The starting design is a 94-residue minibinder that lays a five-stranded sheet against a helical stretch of its target, a phosphate ABC transporter substrate-binding protein from a Gammaproteobacteria bacterium.

Target: MKNKIRHPPLLVVFLMALLSHAAPSYCDILIIINPNNPTTELTKEAVKNIFLGRLTRFPDSDLRVSPIEIKQDNPQKHRFYKIIANKSVNKINRYWARYLFTGKMSPPKKLLSNQEIIDEIMNNPSGVSYIDSKDVTSSVKVVLTLQEE

Starting design: GSFTIEIDGEETGITVEDAFKLVLEEAIERFEEGYNRVYIFYKESEELSYAFKAEPLDEDGLLWLIRILRITSEGIEEFSFRITKEEMEEIIEQ

In silico complex, binder last:
């Protein structure tokens, strides 16, 4: 019996391959950029420094970074800063208060929704943002996945 | 130069009103010492902080720009106003 005898073993192998690739965490935060940006991956350290204003160019190109984030005080933002910097959003805002007085660095651009973030990323080759994995679309490029724990 | 003070309101018992008066007082005093900017970073709680900046608008220190930031997890709200040295002194004396 040619291919029929393989249904259970082929399904088991397929399922085991899926399991061996580790399913994404249910709390994943995705780092997204414009599809035409040549960057393929970012490290966690690079992302931290981008969103703290310490890294101003993508590591493998001459494009300047334009960090973008959700305006609202929501779980996506809290998880992001806890994962990348081990900081509360309050501490991040105190950090930025010091630089707002000097004008030396600007905080990330604030948008009102994840859809607005996706639209900005699609239209801005320098854009970089973070978004909950449940809200991502295929119109943007994912360059890092941040998992809780 | 600039002159910076950090205050923990819970640890010190200093109120936000006290911190505001202090930025005005330090602005006048430090100007005479050659500073042209005074900052106070005041933490009221883990959820609420204020930052104050005082900067002279003239060479004689008679007119000042005060910027106040209110800092929460929801973001940073900015307020600013101009104030004369005389008005600052009146507030300090209260």
């Amino acid at each position: 019996m040619k291919n029929k005898i393989r249904h259970p073993p082929l399904l088991v192998v397929f399922l085991m391959a899926l399991l061996s690739h580790a399913a994404p965490s249910y709390c994943d935060i995705l780092i997204i950029i414009n599809p035409n940006n040549p960057t393929t991956e970012l490290t966690k350290e690079a992302v931290k420094n981008i969103f703290l204003g310490r890294l101003t160019r993508f590591p493998d190109s001459d494009l300047r970074v334009s960090p973008i984030e959700i305006k609202q005080d929501n779980p996506q933002k809290h998880r992001f800063y806890k994962i990348i910097a081990n900081k509360s959003v309050n501490k991040i805002n105190r950090y930025w208060a010091r630089y707002l007085f000097t004008g030396k660095m600007s905080p990330p651009k604030k948008l009102l929704s994840n859809q607005e973030i996706i639209d900005e990323i699609m239209n801005n080759p320098s854009g970089v943002s973070y978004i909950d994995s449940k809200d991502v679309t295929s119109s943007v490029k994912v360059v890092l996945t941040l998992q809780e724990e | 130069g600039s002159f910076t003070i950090e205050i923990d309101g819970e640890e010190t018992g200093i109120t936000v009103e006290d911190a505001f008066k202090l930025v005005l007082e330090e602005a006048i005093e430090r100007f005479e010492e050659g500073y042209n900017r005074v900052y106070i970073f005041y933490k009221e709680s883990e959820e609420l902080s204020y930052a104050f900046k005082a900067e002279p608008l003239d060479e004689d220190g008679l007119l000042w720009l005060i910027r106040i930031l209110r800092i929460t997890s929801e973001g940073i709200e900015e307020f600013s106003f101009r104030i004369t040295k005389e008005e600052m002194e009146e507030i300090i004396e209260q």

Several binder side chains gather around the target's Phe101, while the binder's Leu69, Ile71 and Ile76 cover the target's Ala97 and its neighbours. Binder Glu6 and Glu46 form salt bridges with target Arg98 and Arg94, respectively. All structures and binding effects here are computed, not measured. Each trial alters the template, meaning the best design so far.

## Trial 1

Binder Phe41 rests against target Arg98 and Phe101, loop residue Glu47 grazes target Asn90, and binder Ile76 meets target Asn93, Trp96, Ala97 and Leu100. What do Phe41→Leu, Glu47→Arg and Ile76→Val do together?

Result: The variant scores far below the template, and no reliable complex is predicted. Shrinking two interface side chains may loosen the packing, but the charge reversal could also contribute.

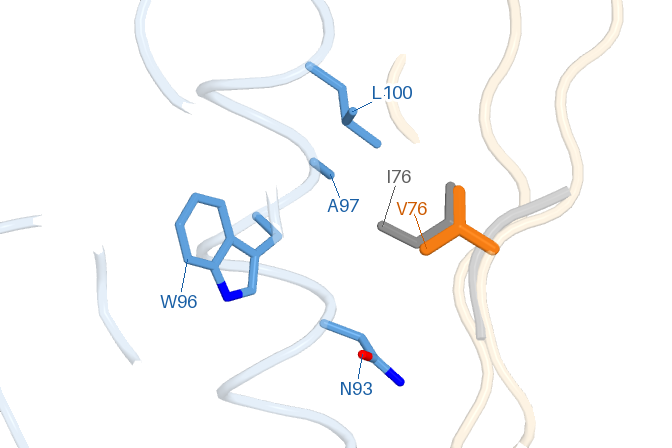
Ile76→Val overlaid on the template's pose near target Asn93, Trp96, Ala97 and Leu100, with the old side chain gray, the new one orange and target residues blue. In every panel, a dashed line is a polar contact in that particular model; only those that persist from model to model count as bonds in the text.

## Trial 2

On binder strand 1, Glu6 pairs with target Arg98, and on strand 2, Phe41 contacts that arginine and target Phe101. How does Glu6→Gln with Phe41→Leu fare?

Result: It comes out far behind in the prediction, with no settled placement on the target. Glutamine cannot form a salt bridge and leucine lacks an aromatic face, so either loss could be responsible.

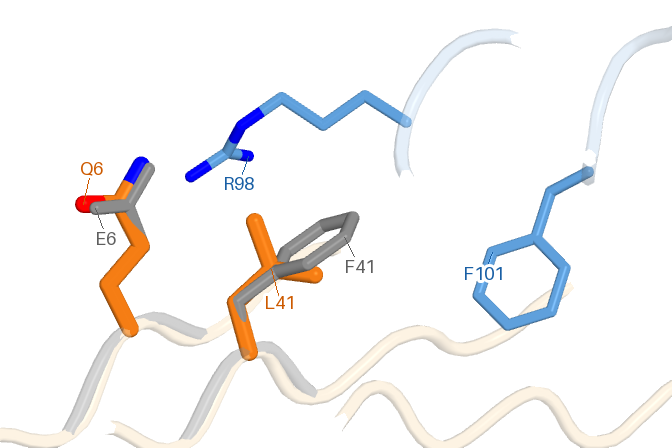
Phe41→Leu and Glu6→Gln overlaid on the template's pose, with target Arg98 and Phe101.

## Trial 3

Binder Ser49, on strand 3, lies against target Arg94, while Leu69, on strand 4, touches target Ala97 and Phe101. What follows from Ser49→Trp and Leu69→Tyr?

Result: This is a far poorer predicted binder, and its position is uncertain. One or both bulky rings may crowd the target helix.

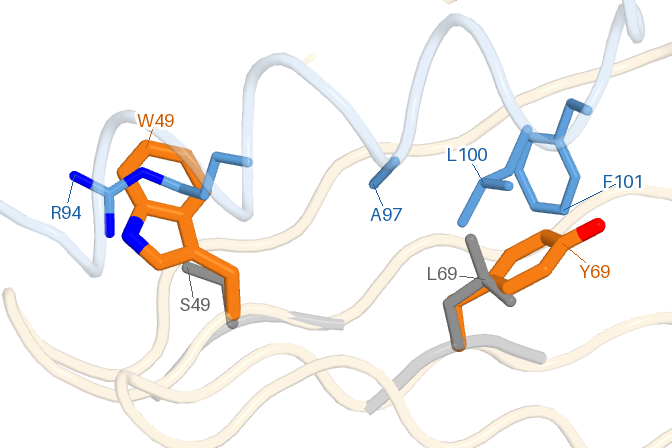
Leu69→Tyr and Ser49→Trp overlaid on the template's pose, with target Arg94, Ala97, Leu100 and Phe101.

## Trial 4

Binder Glu6 bridges to target Arg98, and Glu74, in a binder loop, sits against target Asp73. What is the effect of Glu6→Asp with Glu74→Ala?

Result: The pair scores above the template and replaces it. The shorter Asp6 keeps the salt bridge, while Ala74 only brushes target Asp73. Removing an acid beside another acid plausibly eases repulsion, though neither substitution is tested alone.

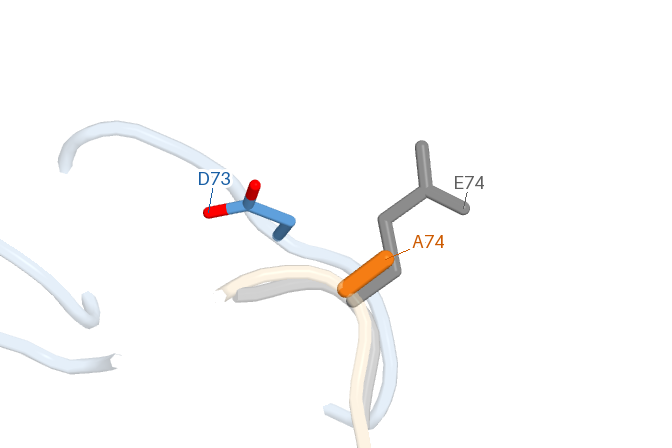
Glu74→Ala beside target Asp73.

## Trial 5

Ser2, on binder strand 1, has no consistent contact with the target. How does Ser2→Met compare?

Result: It comes out behind in the prediction and is dropped. Methionine finds no lasting partner either, so the contacts do not explain the decline.

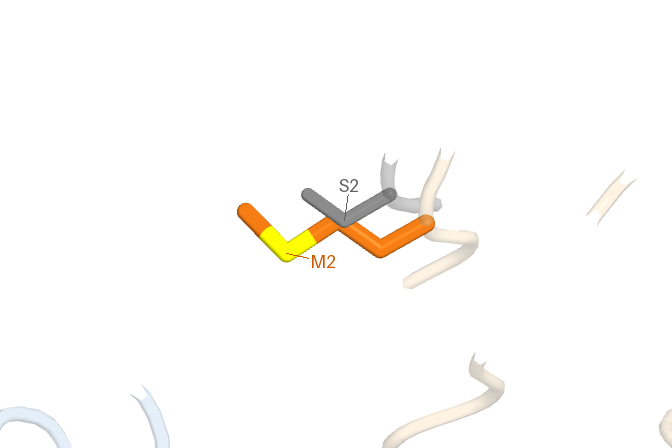
Ser2→Met, with no target residue close enough to draw.

## Trial 6

Binder Tyr39, on strand 2, leans on target Phe101, whereas binder Ser2 and Ser80 make no regular target contact. What happens with Ser2→Met, Tyr39→Ile and Ser80→Ala?

Result: The combination is predicted to be beneficial and becomes the template. Met2 now reaches target Thr102, Ile39 stays against target Phe101, and Ala80 remains off the interface. Binder Phe41 loses its contact with that ring. Since Ser2→Met alone scored lower, the outcome depends on its companions. Perhaps the smaller residue at position 39 lets this edge of the sheet settle differently.

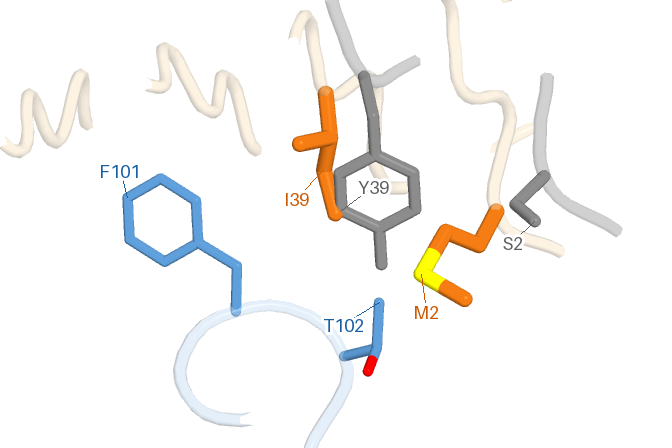
Tyr39→Ile and Ser2→Met with target Phe101 and Thr102.

## Trial 7

Glu10 occupies a binder loop with no stable target contact. Does Glu10→Gln matter?

Result: It is predicted to be roughly neutral, and the template keeps Glu10. Glutamine also stays off the target, suggesting that this charge contributes little.

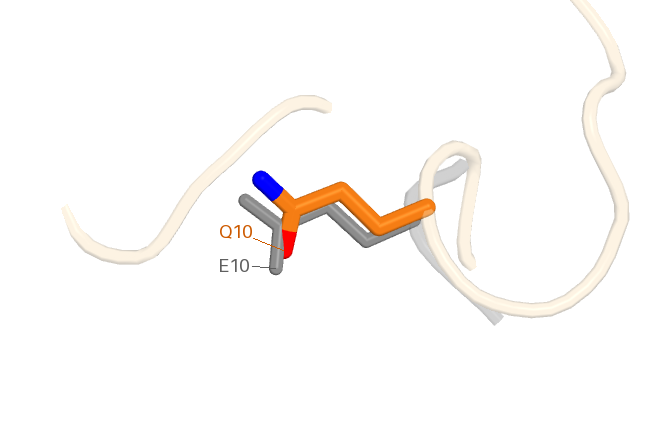
Glu10→Gln, with no target residue near enough to show.

## Trial 8

Arg67, on binder strand 4, lies against target Phe101, and binder Ala74 skims target Lys71, Asp73 and Asn93. Where do Arg67→Leu and Ala74→Tyr leave the design?

Result: It scores far below the template, without a dependable binding arrangement. Leucine may lack arginine's reach toward the aromatic ring, or tyrosine may be too large for the loop's position.

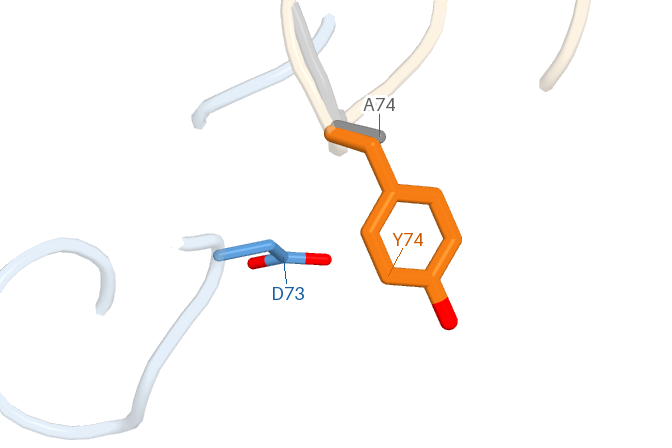
Ala74→Tyr beside target Asp73.

## Trial 9

Ala51, on binder strand 3, touches target Phe101, and Ile76, on strand 5, contacts target Asn93, Trp96 and Ala97. What do Ala51→Glu and Ile76→Val bring?

Result: They are predicted to be strongly deleterious, and the complex is poorly defined. A charge beside target Phe101 is probably costly. However, valine at binder position 76 also featured in the loss in trial 1 and may share the blame.

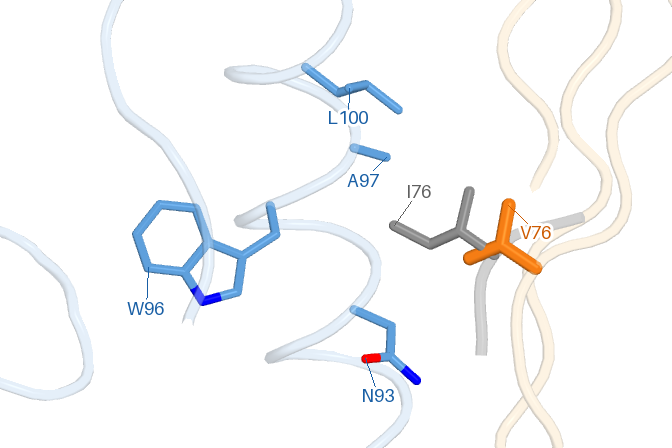
Ile76→Val overlaid on the template's pose, with target Asn93, Trp96, Ala97 and Leu100.

## Trial 10

Binder Lys43 places a positive charge near target Arg94, which the binder's loop residue Glu46 holds by a salt bridge and a backbone hydrogen bond. How do Lys43→Arg and Glu46→Leu perform?

Result: The variant falls far behind in the prediction. Arg43 makes only glancing contact with target Arg94, and Leu46 keeps the backbone bond but loses the salt bridge. That lost charge pairing is a likely cause, though it is not isolated.

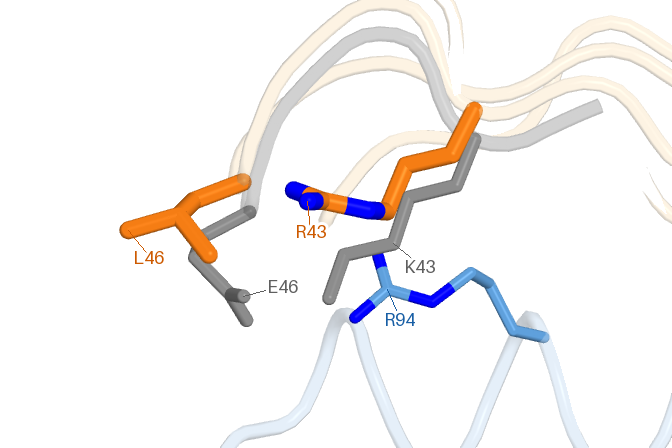
Glu46→Leu and Lys43→Arg around target Arg94.

## Trial 11

In the current template, binder Leu69 nestles among target Ala97, Leu100 and Phe101. What does Leu69→Lys do?

Result: It gives a far poorer predicted binder that cannot be placed with confidence. Burying a charged amine against this nonpolar patch would probably strip away its water with nothing to compensate.

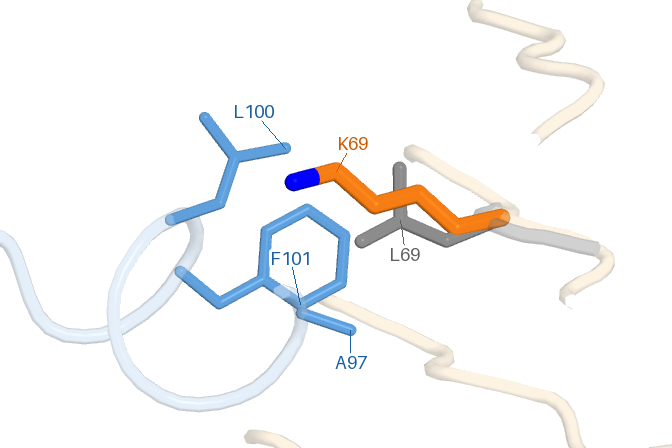
Leu69→Lys overlaid on the template's pose, with target Ala97, Leu100 and Phe101.

## Trial 12

Thr4, on binder strand 1, has no persistent partner on the target. What comes of Thr4→Ile?

Result: It comes out ahead in the prediction and joins the template. Ile4 lightly touches target Arg98 and Thr102. Isoleucine keeps the branching that suits a strand and may extend the nonpolar surface, although such faint contacts offer only a partial explanation.

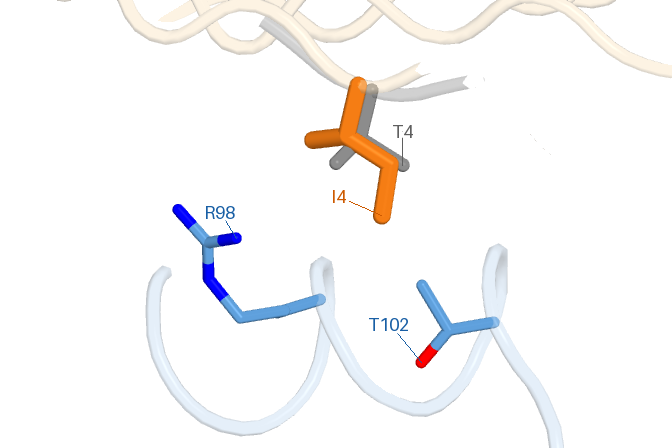
Thr4→Ile with target Arg98 and Thr102.

## Trial 13

The binder's loop residues Thr12, Glu59 and Asp60 all lack sustained target contacts. How does the design respond to Thr12→Glu, Glu59→Asp and Asp60→Glu?

Result: It scores far below the template, and no trustworthy pose emerges. The contacts do not account for this; an effect on the binder's own fold is one possibility.

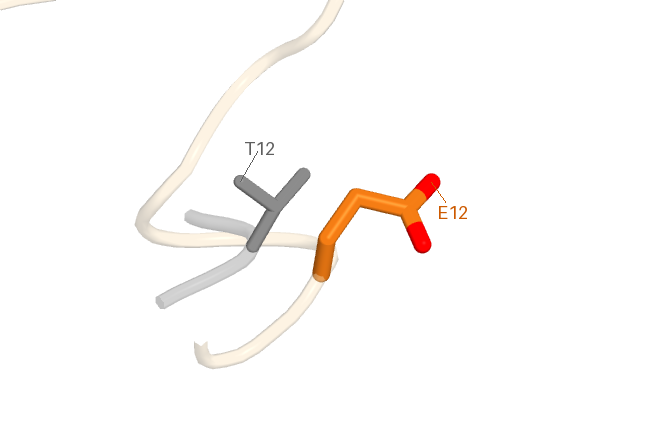
Thr12→Glu overlaid on the template's pose, with no target residue close enough to draw.

## Trial 14

Binder Leu69 sits against target Ala97 and Phe101. What happens when Leu69→Ile swaps it for its isomer?

Result: The substitution is predicted to be strongly deleterious. Ile69 touches the same partners, but binder Ile76 loses contact with target Asn93, while binder Glu46 gains a backbone hydrogen bond to target Asn90. Branching closer to the backbone may shift how the sheet seats on the helix.

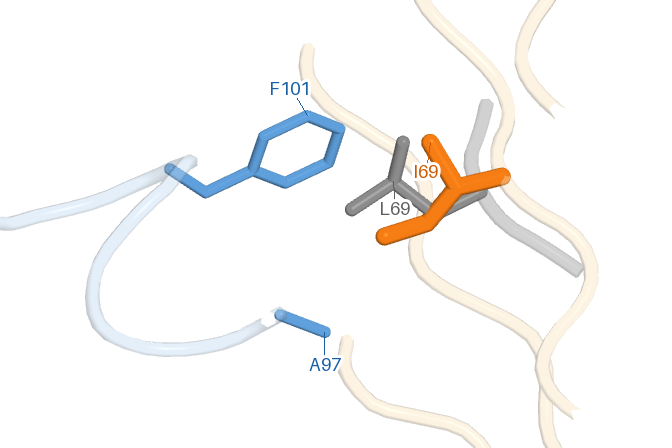
Leu69→Ile with target Ala97 and Phe101.

## Trial 15

Lys53, on binder strand 3, lies along target Phe101 and hydrogen bonds to its backbone. How does Lys53→Phe fare?

Result: The prediction puts it far behind. Phe53 still contacts target Phe101, but the hydrogen bond disappears, and binder Ile76 parts from target Trp96. The lysine probably provides a polar anchor that a ring cannot replace.

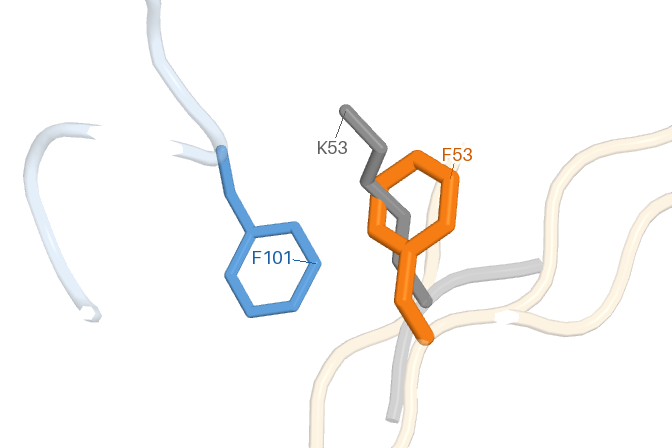
Lys53→Phe beside target Phe101.

## Trial 16

Binder Glu46 has a salt bridge and a backbone hydrogen bond with target Arg94, and its neighbour Glu47 just reaches target Asn90. What is the effect of Glu46→Ile with Glu47→Tyr?

Result: This is a much poorer predicted binder, with no clear docking position. As in trial 10, the acid facing target Arg94 is gone, which points to that salt bridge, although both trials include a second substitution.

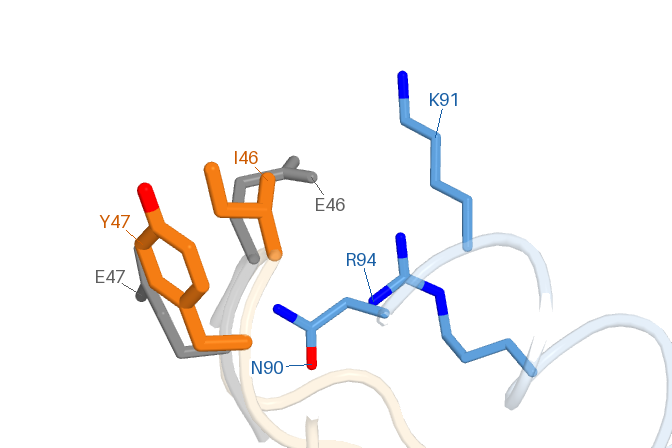
Glu46→Ile and Glu47→Tyr overlaid on the template's pose, with target Asn90, Lys91 and Arg94.

## Trial 17

Binder Phe52 grazes target Phe101, and binder Leu69 covers target Ala97 and Phe101. What do Phe52→Tyr and Leu69→Ala do?

Result: Together they score far below the template. Tyr52 remains marginal, Ala69 keeps target Phe101 but no longer reaches target Ala97, and binder Ile39 picks up target Thr102. Alanine probably leaves a gap, consistent with the sensitivity of position 69, though an effect of Tyr52 is not excluded.

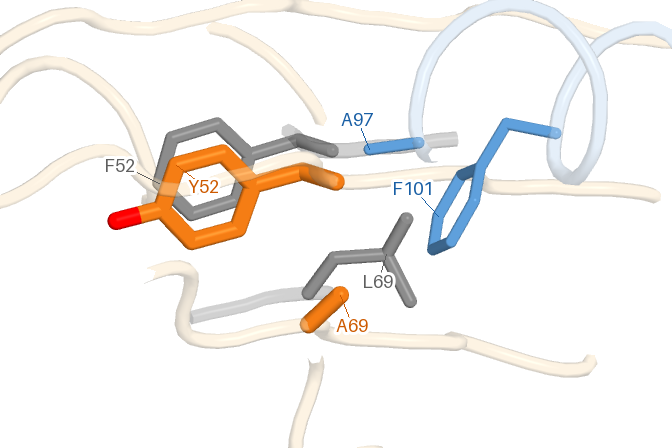
Leu69→Ala and Phe52→Tyr with target Ala97 and Phe101.

## The final design

The best design is the template from trial 12, a far better predicted binder than the start, with a confidently modelled interface. It carries Ser2→Met, Thr4→Ile, Glu6→Asp, Tyr39→Ile, Glu74→Ala and Ser80→Ala.

Final design: GMFIIDIDGEETGITVEDAFKLVLEEAIERFEEGYNRVIIFYKESEELSYAFKAEPLDEDGLLWLIRILRITSAGIEEFAFRITKEEMEEIIEQ

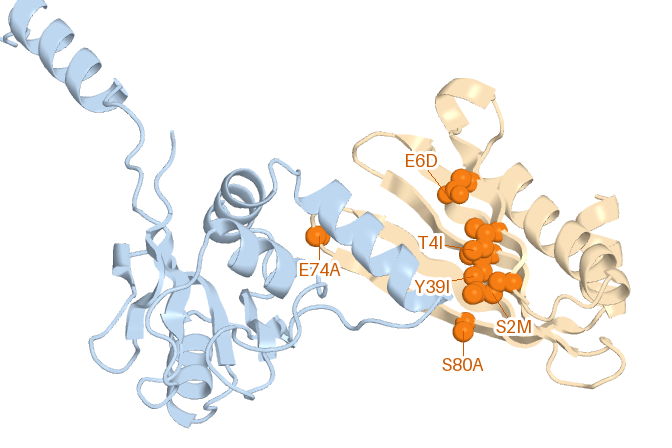
The whole final complex, with the target pale blue, the binder pale orange and side chains that differ from the start as orange spheres.

## What this target wants

The predictions favor a closely fitted nonpolar surface over target Ala97, Leu100 and Phe101. Leucine suits binder position 69, where even isoleucine scores far lower. Binder Ile39, Ala51, Ile71 and Ile76 complete that surface with the long side chain of Arg67, though their individual contributions are untested. At the edge, isoleucine is favored at binder position 4, and methionine at position 2 appears in a gain only alongside other substitutions.

Around this core, the favored designs keep acids at binder positions 6 and 46 for target Arg98 and Arg94, a lysine at 53 for the backbone of target Phe101, and a small neutral residue at 74 near target Asp73. The predictions argue against putting charge into the nonpolar patch, reshaping binder Leu69, or trading polar anchors for hydrophobic side chains.